Substitutions in a minibinder against a Syntrophus protein

The target is a carboxymuconolactone decarboxylase-like domain-containing protein from an unclassified Syntrophus, or possibly one domain of it: MKLRFSLISRRIFLNTLFGGWLAAFCSGTFYALTRFAFPTLGKEPDFVVLNRKDFEDLANNSVKPFPWGGVVGLYFKKIDGSIIALKGVCTHMECNVAYKPAFVFEQARSKKFVMEQPHIPPKYKHLISIAVAAAVESRMCATVFMKGAAKAGVSKEEIAEAIMVARQARASTIFATAVEGFEELLK

The starting binder has 64 residues: PEVYFNRQGGYWILTIIDDDNGRIIPIHAYSADELKRRVRRVVRELGVNMSDDEIRRAFRLIDQ

The site centers on a target strand running from Asp46 to Asn51, which pairs with the binder's third strand through backbone hydrogen bonds. Nearby, the binder's first two strands meet target Ser82 through Lys87, and its helix rests against target Asp46 and Phe47. All structures and effects on binding described here are computed, and none has been tested by experiment.

Each design alters the baseline, the best binder so far. Residues numbered below 43 are the binder's, and the rest are the target's unless stated otherwise.

What happens when Tyr4 changes to Thr and Gly22 to Tyr?

Prediction: Essentially no change, so the starting binder remains the baseline. Thr4 trades contact with target Ser82 for a hydrogen bond to the Ile83 backbone. Tyr22 keeps glycine's backbone bond to target Arg52, and its ring adds no contact.

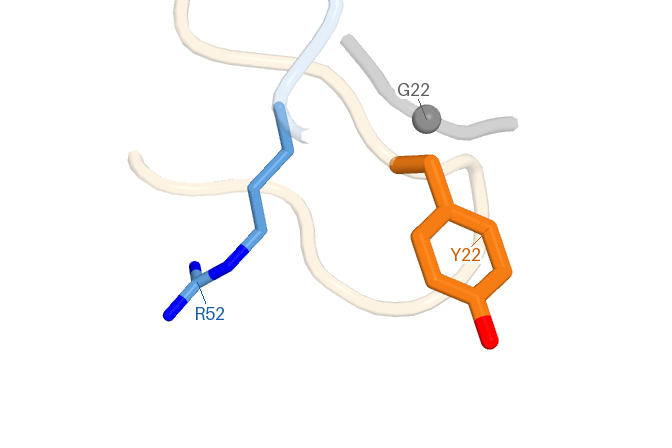
Gly22 to Tyr beside target Arg52, with the old residue in gray, the new one in orange and the target in blue. Dashes in these pictures mark polar contacts in a single prediction; only those that persist from model to model count as bonds in the text.

How does the binder fare with Thr15 to Ser, Ile27 to Trp and Val42 to Phe?

Prediction: A large predicted loss. Ile27 and Val42 originally both lie against target Phe47, while Thr15 only grazes the target. Two bulkier rings may crowd Phe47, but the new design cannot be placed reliably, so its contacts cannot confirm this.

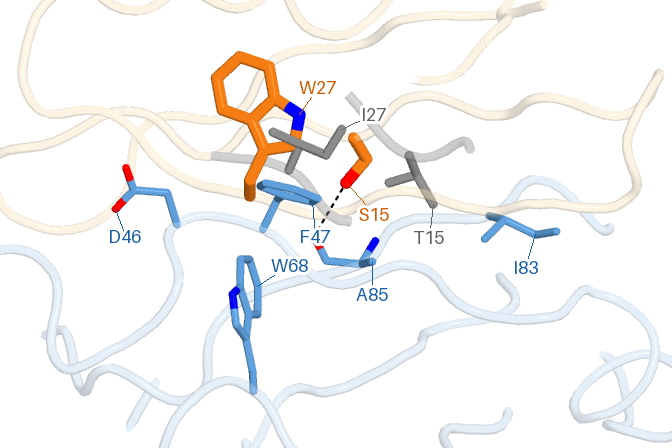
Ile27 to Trp and Thr15 to Ser, with target Phe47, Ile83 and Ala85.

What about Gln8 to Glu with Ile13 to Leu?

Prediction: The pair brings a predicted loss. Gln8 lies against target Leu86 and Lys87 and hydrogen bonds to the Lys87 backbone, whereas Glu8 only brushes the surface. Glutamate lacks glutamine's amide donor, which may explain this, although Leu13 also shifts from target Ala85 to Trp68 and Leu86.

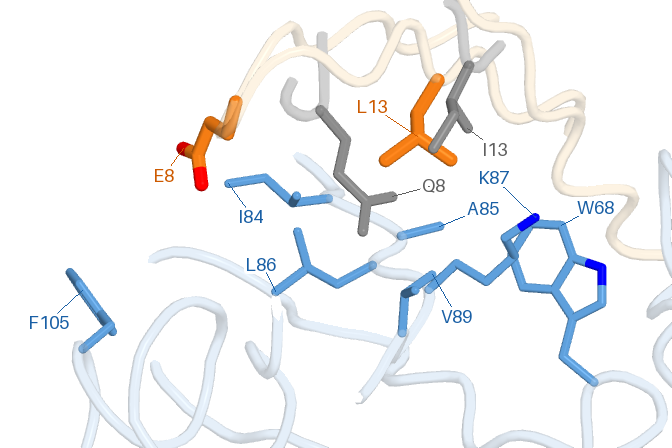
Gln8 to Glu and Ile13 to Leu, with target Trp68, Ala85, Leu86 and Lys87.

What follows from Tyr4 to Phe and Ile24 to Met?

Prediction: A predicted loss follows. Phe4 keeps tyrosine's contacts, but neither Met24 nor Asp19 now rests against target Arg52. The flexible methionine may support this corner less well than branched isoleucine.

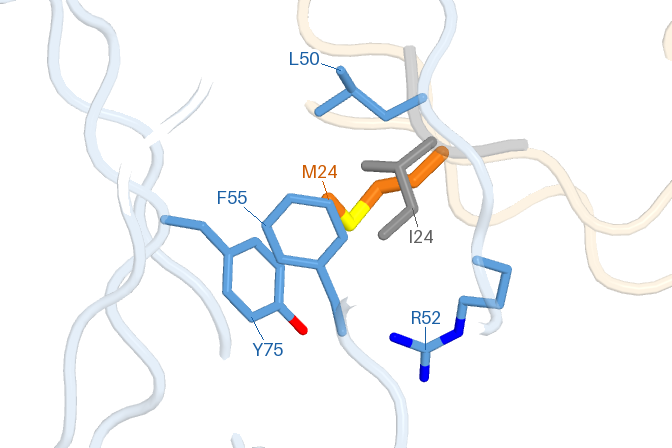
Ile24 to Met among target Leu50, Arg52, Phe55 and Tyr75.

What do Pro26 to Asp and binder Glu45 to Pro do?

Prediction: They give a predicted loss, and the binder's placement becomes uncertain. Pro26 originally sits among target Val48, Leu50, Phe66 and Trp68, a nonpolar setting where a charge is probably costly. Binder Glu45 has no lasting target contact, but proline there could disturb the helix.

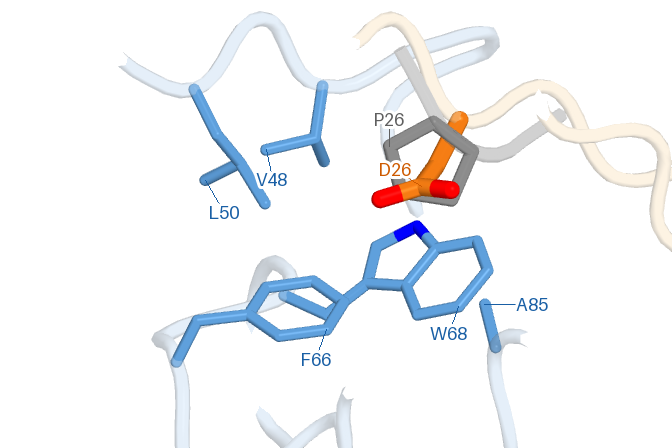
Pro26 to Asp, with target Val48, Leu50, Phe66 and Trp68.

What is the effect of His28 to Tyr and Arg38 to Glu?

Prediction: A predicted gain, and both substitutions enter the baseline. Tyr28 keeps the backbone bond to target Asp46 and the packing against Trp68 and Lys87, while exchanging a hydrogen bond to Lys87 for one to Glu44. Glu38 replaces a salt bridge to Asp46 with a close like charge, normally unfavorable, so the contacts do not fully explain the gain.

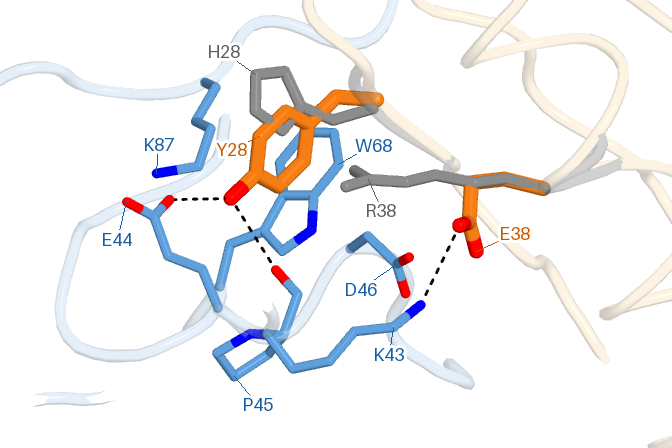
His28 to Tyr and Arg38 to Glu near target Glu44, Asp46, Trp68 and Lys87, with the old binder laid onto the new pose.

Do Ile25 to Val and Val42 to Ile make a difference?

Prediction: Hardly any, and the baseline stays. Both side chains remain branched, nonpolar and in contact with target Phe47. Binder Leu46 also reaches target Val49, without evident benefit.

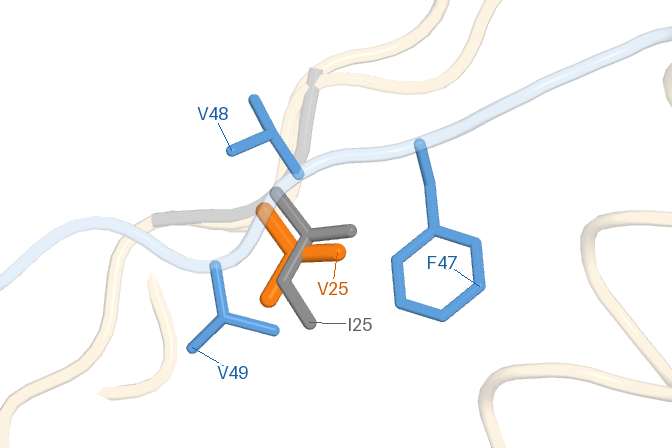
Ile25 to Val beside target Phe47, Val48 and Val49.

How do Ile17 to Ser, Tyr30 to Trp and Glu38 to Lys combine?

Prediction: They add up to a predicted loss. Ser17 gains a hydrogen bond to target Arg52 and Lys38 a salt bridge to Asp46, while Trp30 finds no stable partner. However, Pro26 loses its backbone bond to Val48, Ile24 leaves Leu50 and Ile27 leaves Phe47. Looser strand pairing may outweigh the new polar contacts.

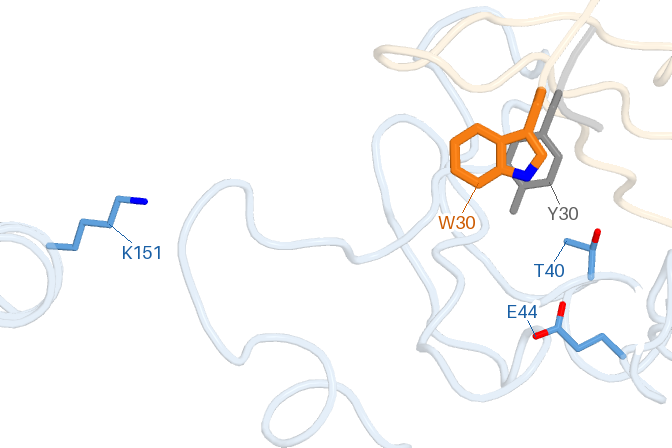
Tyr30 to Trp, with target Thr40, Glu44 and Lys151.

What comes of Tyr4 to His, Arg23 to Tyr and Ile25 to Leu?

Prediction: This design shows a predicted loss. His4 keeps target Ile83 but lets go of Ser82, Tyr23 touches Val49 as arginine does, and Leu25 moves from Phe47 to Val49. The Thr4 design also gives up Ser82 without a cost, and the contacts single out no cause.

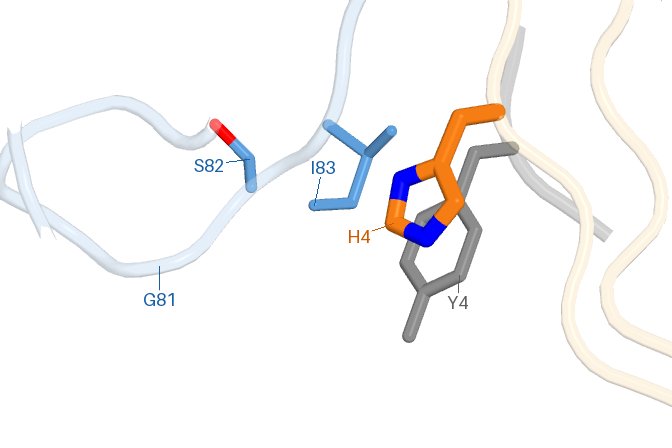
Tyr4 to His beside target Gly81, Ser82 and Ile83.

What if Ile24 to Met is paired with Arg41 to Lys?

Prediction: The result is a predicted loss. Lys41 drops arginine's salt bridge to target Asp46, and positions 19 and 24 again lose their packing against Arg52. The repeated pattern points toward methionine, though neither design isolates it.

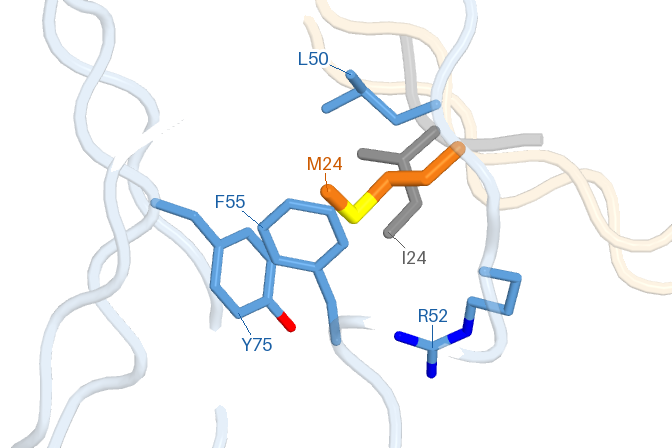
Ile24 to Met, with target Leu50, Arg52, Phe55 and Tyr75.

How does the binder respond to Gly22 to Asp and Pro26 to Ile?

Prediction: With a predicted gain, and both substitutions are carried forward. Asp22 adds a salt bridge to its backbone bond with target Arg52. Ile26 retains proline's nonpolar contacts and backbone bond to Val48, and also reaches Ala85. Either addition may help, even as Ile24 leaves Leu50 and Ile25 leaves Phe47.

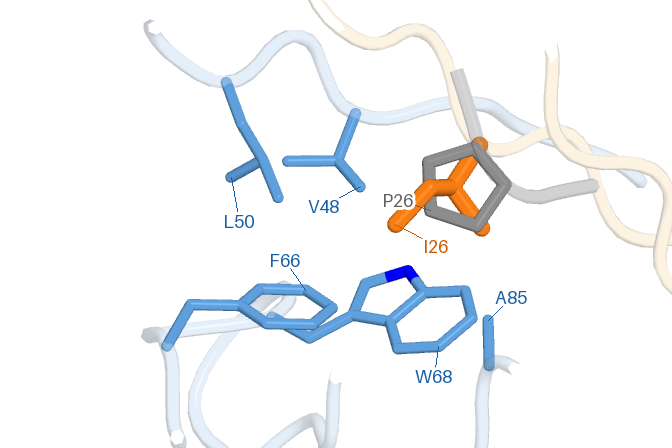
Pro26 to Ile among target Val48, Leu50, Phe66, Trp68 and Ala85.

What about Tyr4 to Trp with Ile26 to Val?

Prediction: The design is about level with the baseline and is not adopted. Trp4 touches the same residues as tyrosine. The smaller Val26 keeps its backbone bond but packs only against target Trp68 and Ala85. Renewed contacts from Ile17, Ile24 and Ile25 may compensate.

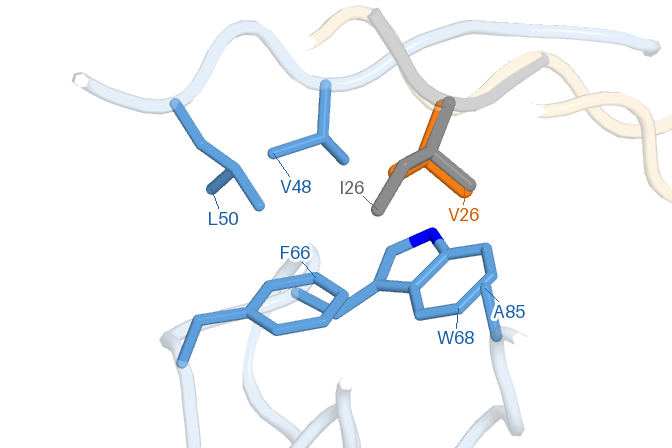
Ile26 to Val, with target Val48, Leu50, Phe66, Trp68 and Ala85.

Where do Tyr4 to Phe, Leu14 to Thr and Tyr28 to Asn lead?

Prediction: To a predicted gain, with all three joining the baseline. Asn28 gives up packing against target Asp46 and Lys87, but keeps Trp68 and adds a hydrogen bond to Asp46 alongside the backbone one. Phe4 preserves tyrosine's contacts, and Thr14, like leucine, has no lasting target contact, though neighboring Thr15 settles against Ile83. The added bond may secure the strand, but no substitution can be credited alone.

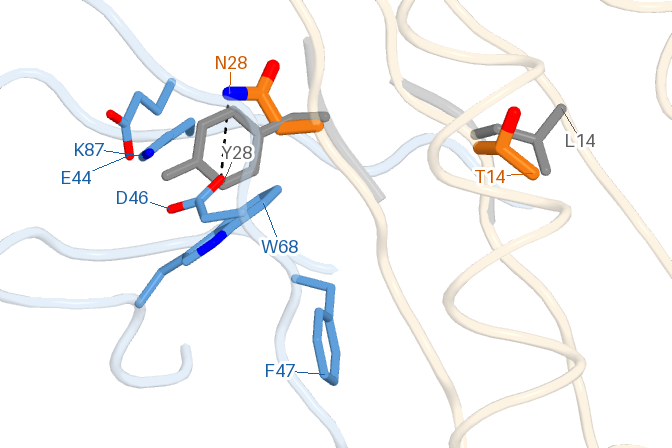
Tyr28 to Asn and Leu14 to Thr, with target Asp46, Trp68 and Lys87.

What happens with Ile26 to His, Asn28 to Asp and Glu38 to Arg?

Prediction: There is a predicted loss. His26 touches more target residues but puts a polar ring in nonpolar surroundings. Asp28 forms a salt bridge to target Lys87 while losing the hydrogen bonds to Asp46. Arg38 leaves Pro45 for a salt bridge to Asp46, and Tyr30 and Glu34 lose contact with the target loop. The new charge pairs seem unable to offset these changes.

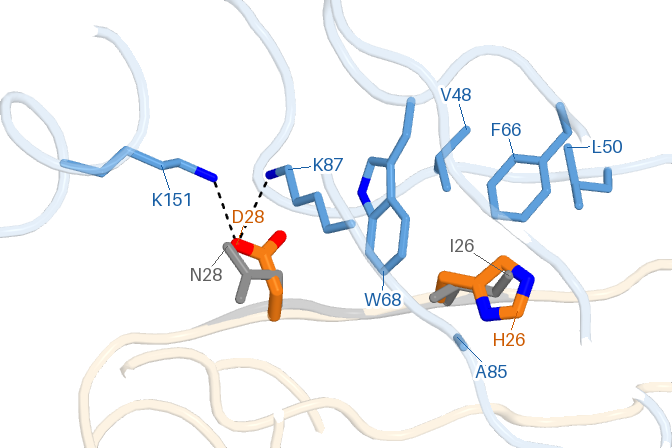
Ile26 to His and Asn28 to Asp near target Val48, Trp68 and Lys87, with the old binder laid onto the new pose.

What do Ile27 to Lys and Asn28 to Gly bring?

Prediction: A large predicted loss. Lys27 still touches target Phe47 and adds a salt bridge to Asp46, but Gly28 loses the hydrogen bonds to Asp46 and scarcely reaches Trp68. Tyr30 and Glu34 again leave the target loop. Glycine's flexibility may let this end of the strand fray.

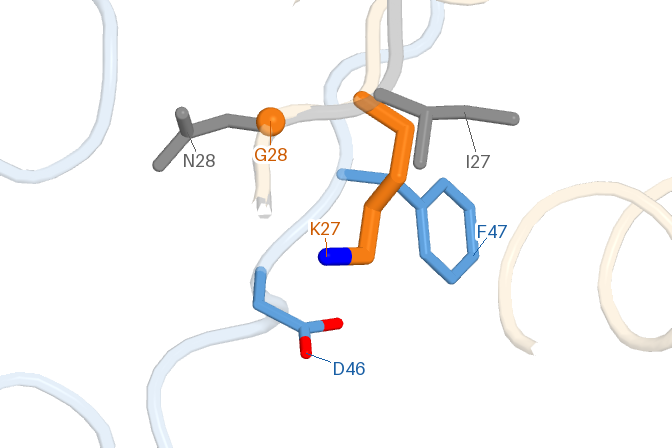
Ile27 to Lys and Asn28 to Gly near target Asp46 and Phe47, with the old binder laid onto the new pose.

The best design overall carries Tyr4 to Phe, Leu14 to Thr, Gly22 to Asp, Pro26 to Ile, His28 to Asn and Arg38 to Glu. It shows a large predicted gain over the start, with a confidently modeled interface.

Its sequence is: PEVFFNRQGGYWITTIIDDDNDRIIIINAYSADELKREVRRVVRELGVNMSDDEIRRAFRLIDQ

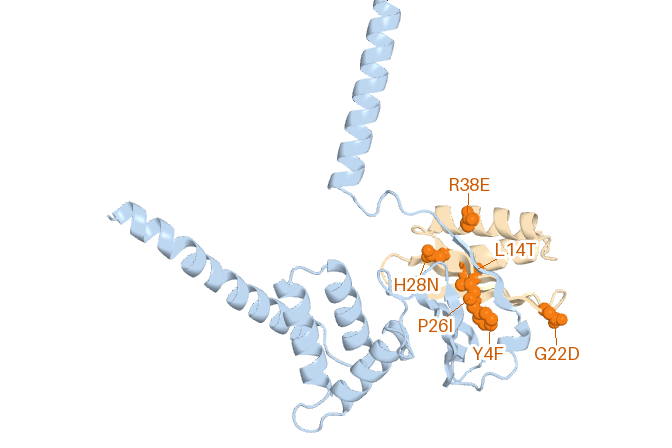
The final complex, with the target in pale blue, the binder in pale orange and side chains that differ from the start as orange spheres.

What does this target want from a binder?

The predictions favor an intact strand pairing, with binder positions 22, 24, 26 and 28 bonded to the backbones of target Arg52, Leu50, Val48 and Asp46. Along it they favor aspartate at 22, joining Asp19 beside Arg52, isoleucine at 24, a branched nonpolar residue at 26 and asparagine at 28. The best designs also keep Gln8 against target Lys87 and modest nonpolar side chains at 25, 27 and 42 near Phe47, while position 4 is more tolerant.

The predictions disfavor methionine at 24, aspartate or histidine at 26, large rings at both 27 and 42, and salt bridges gained at the expense of backbone pairing. Because every design changes several residues, each of these preferences remains an inference.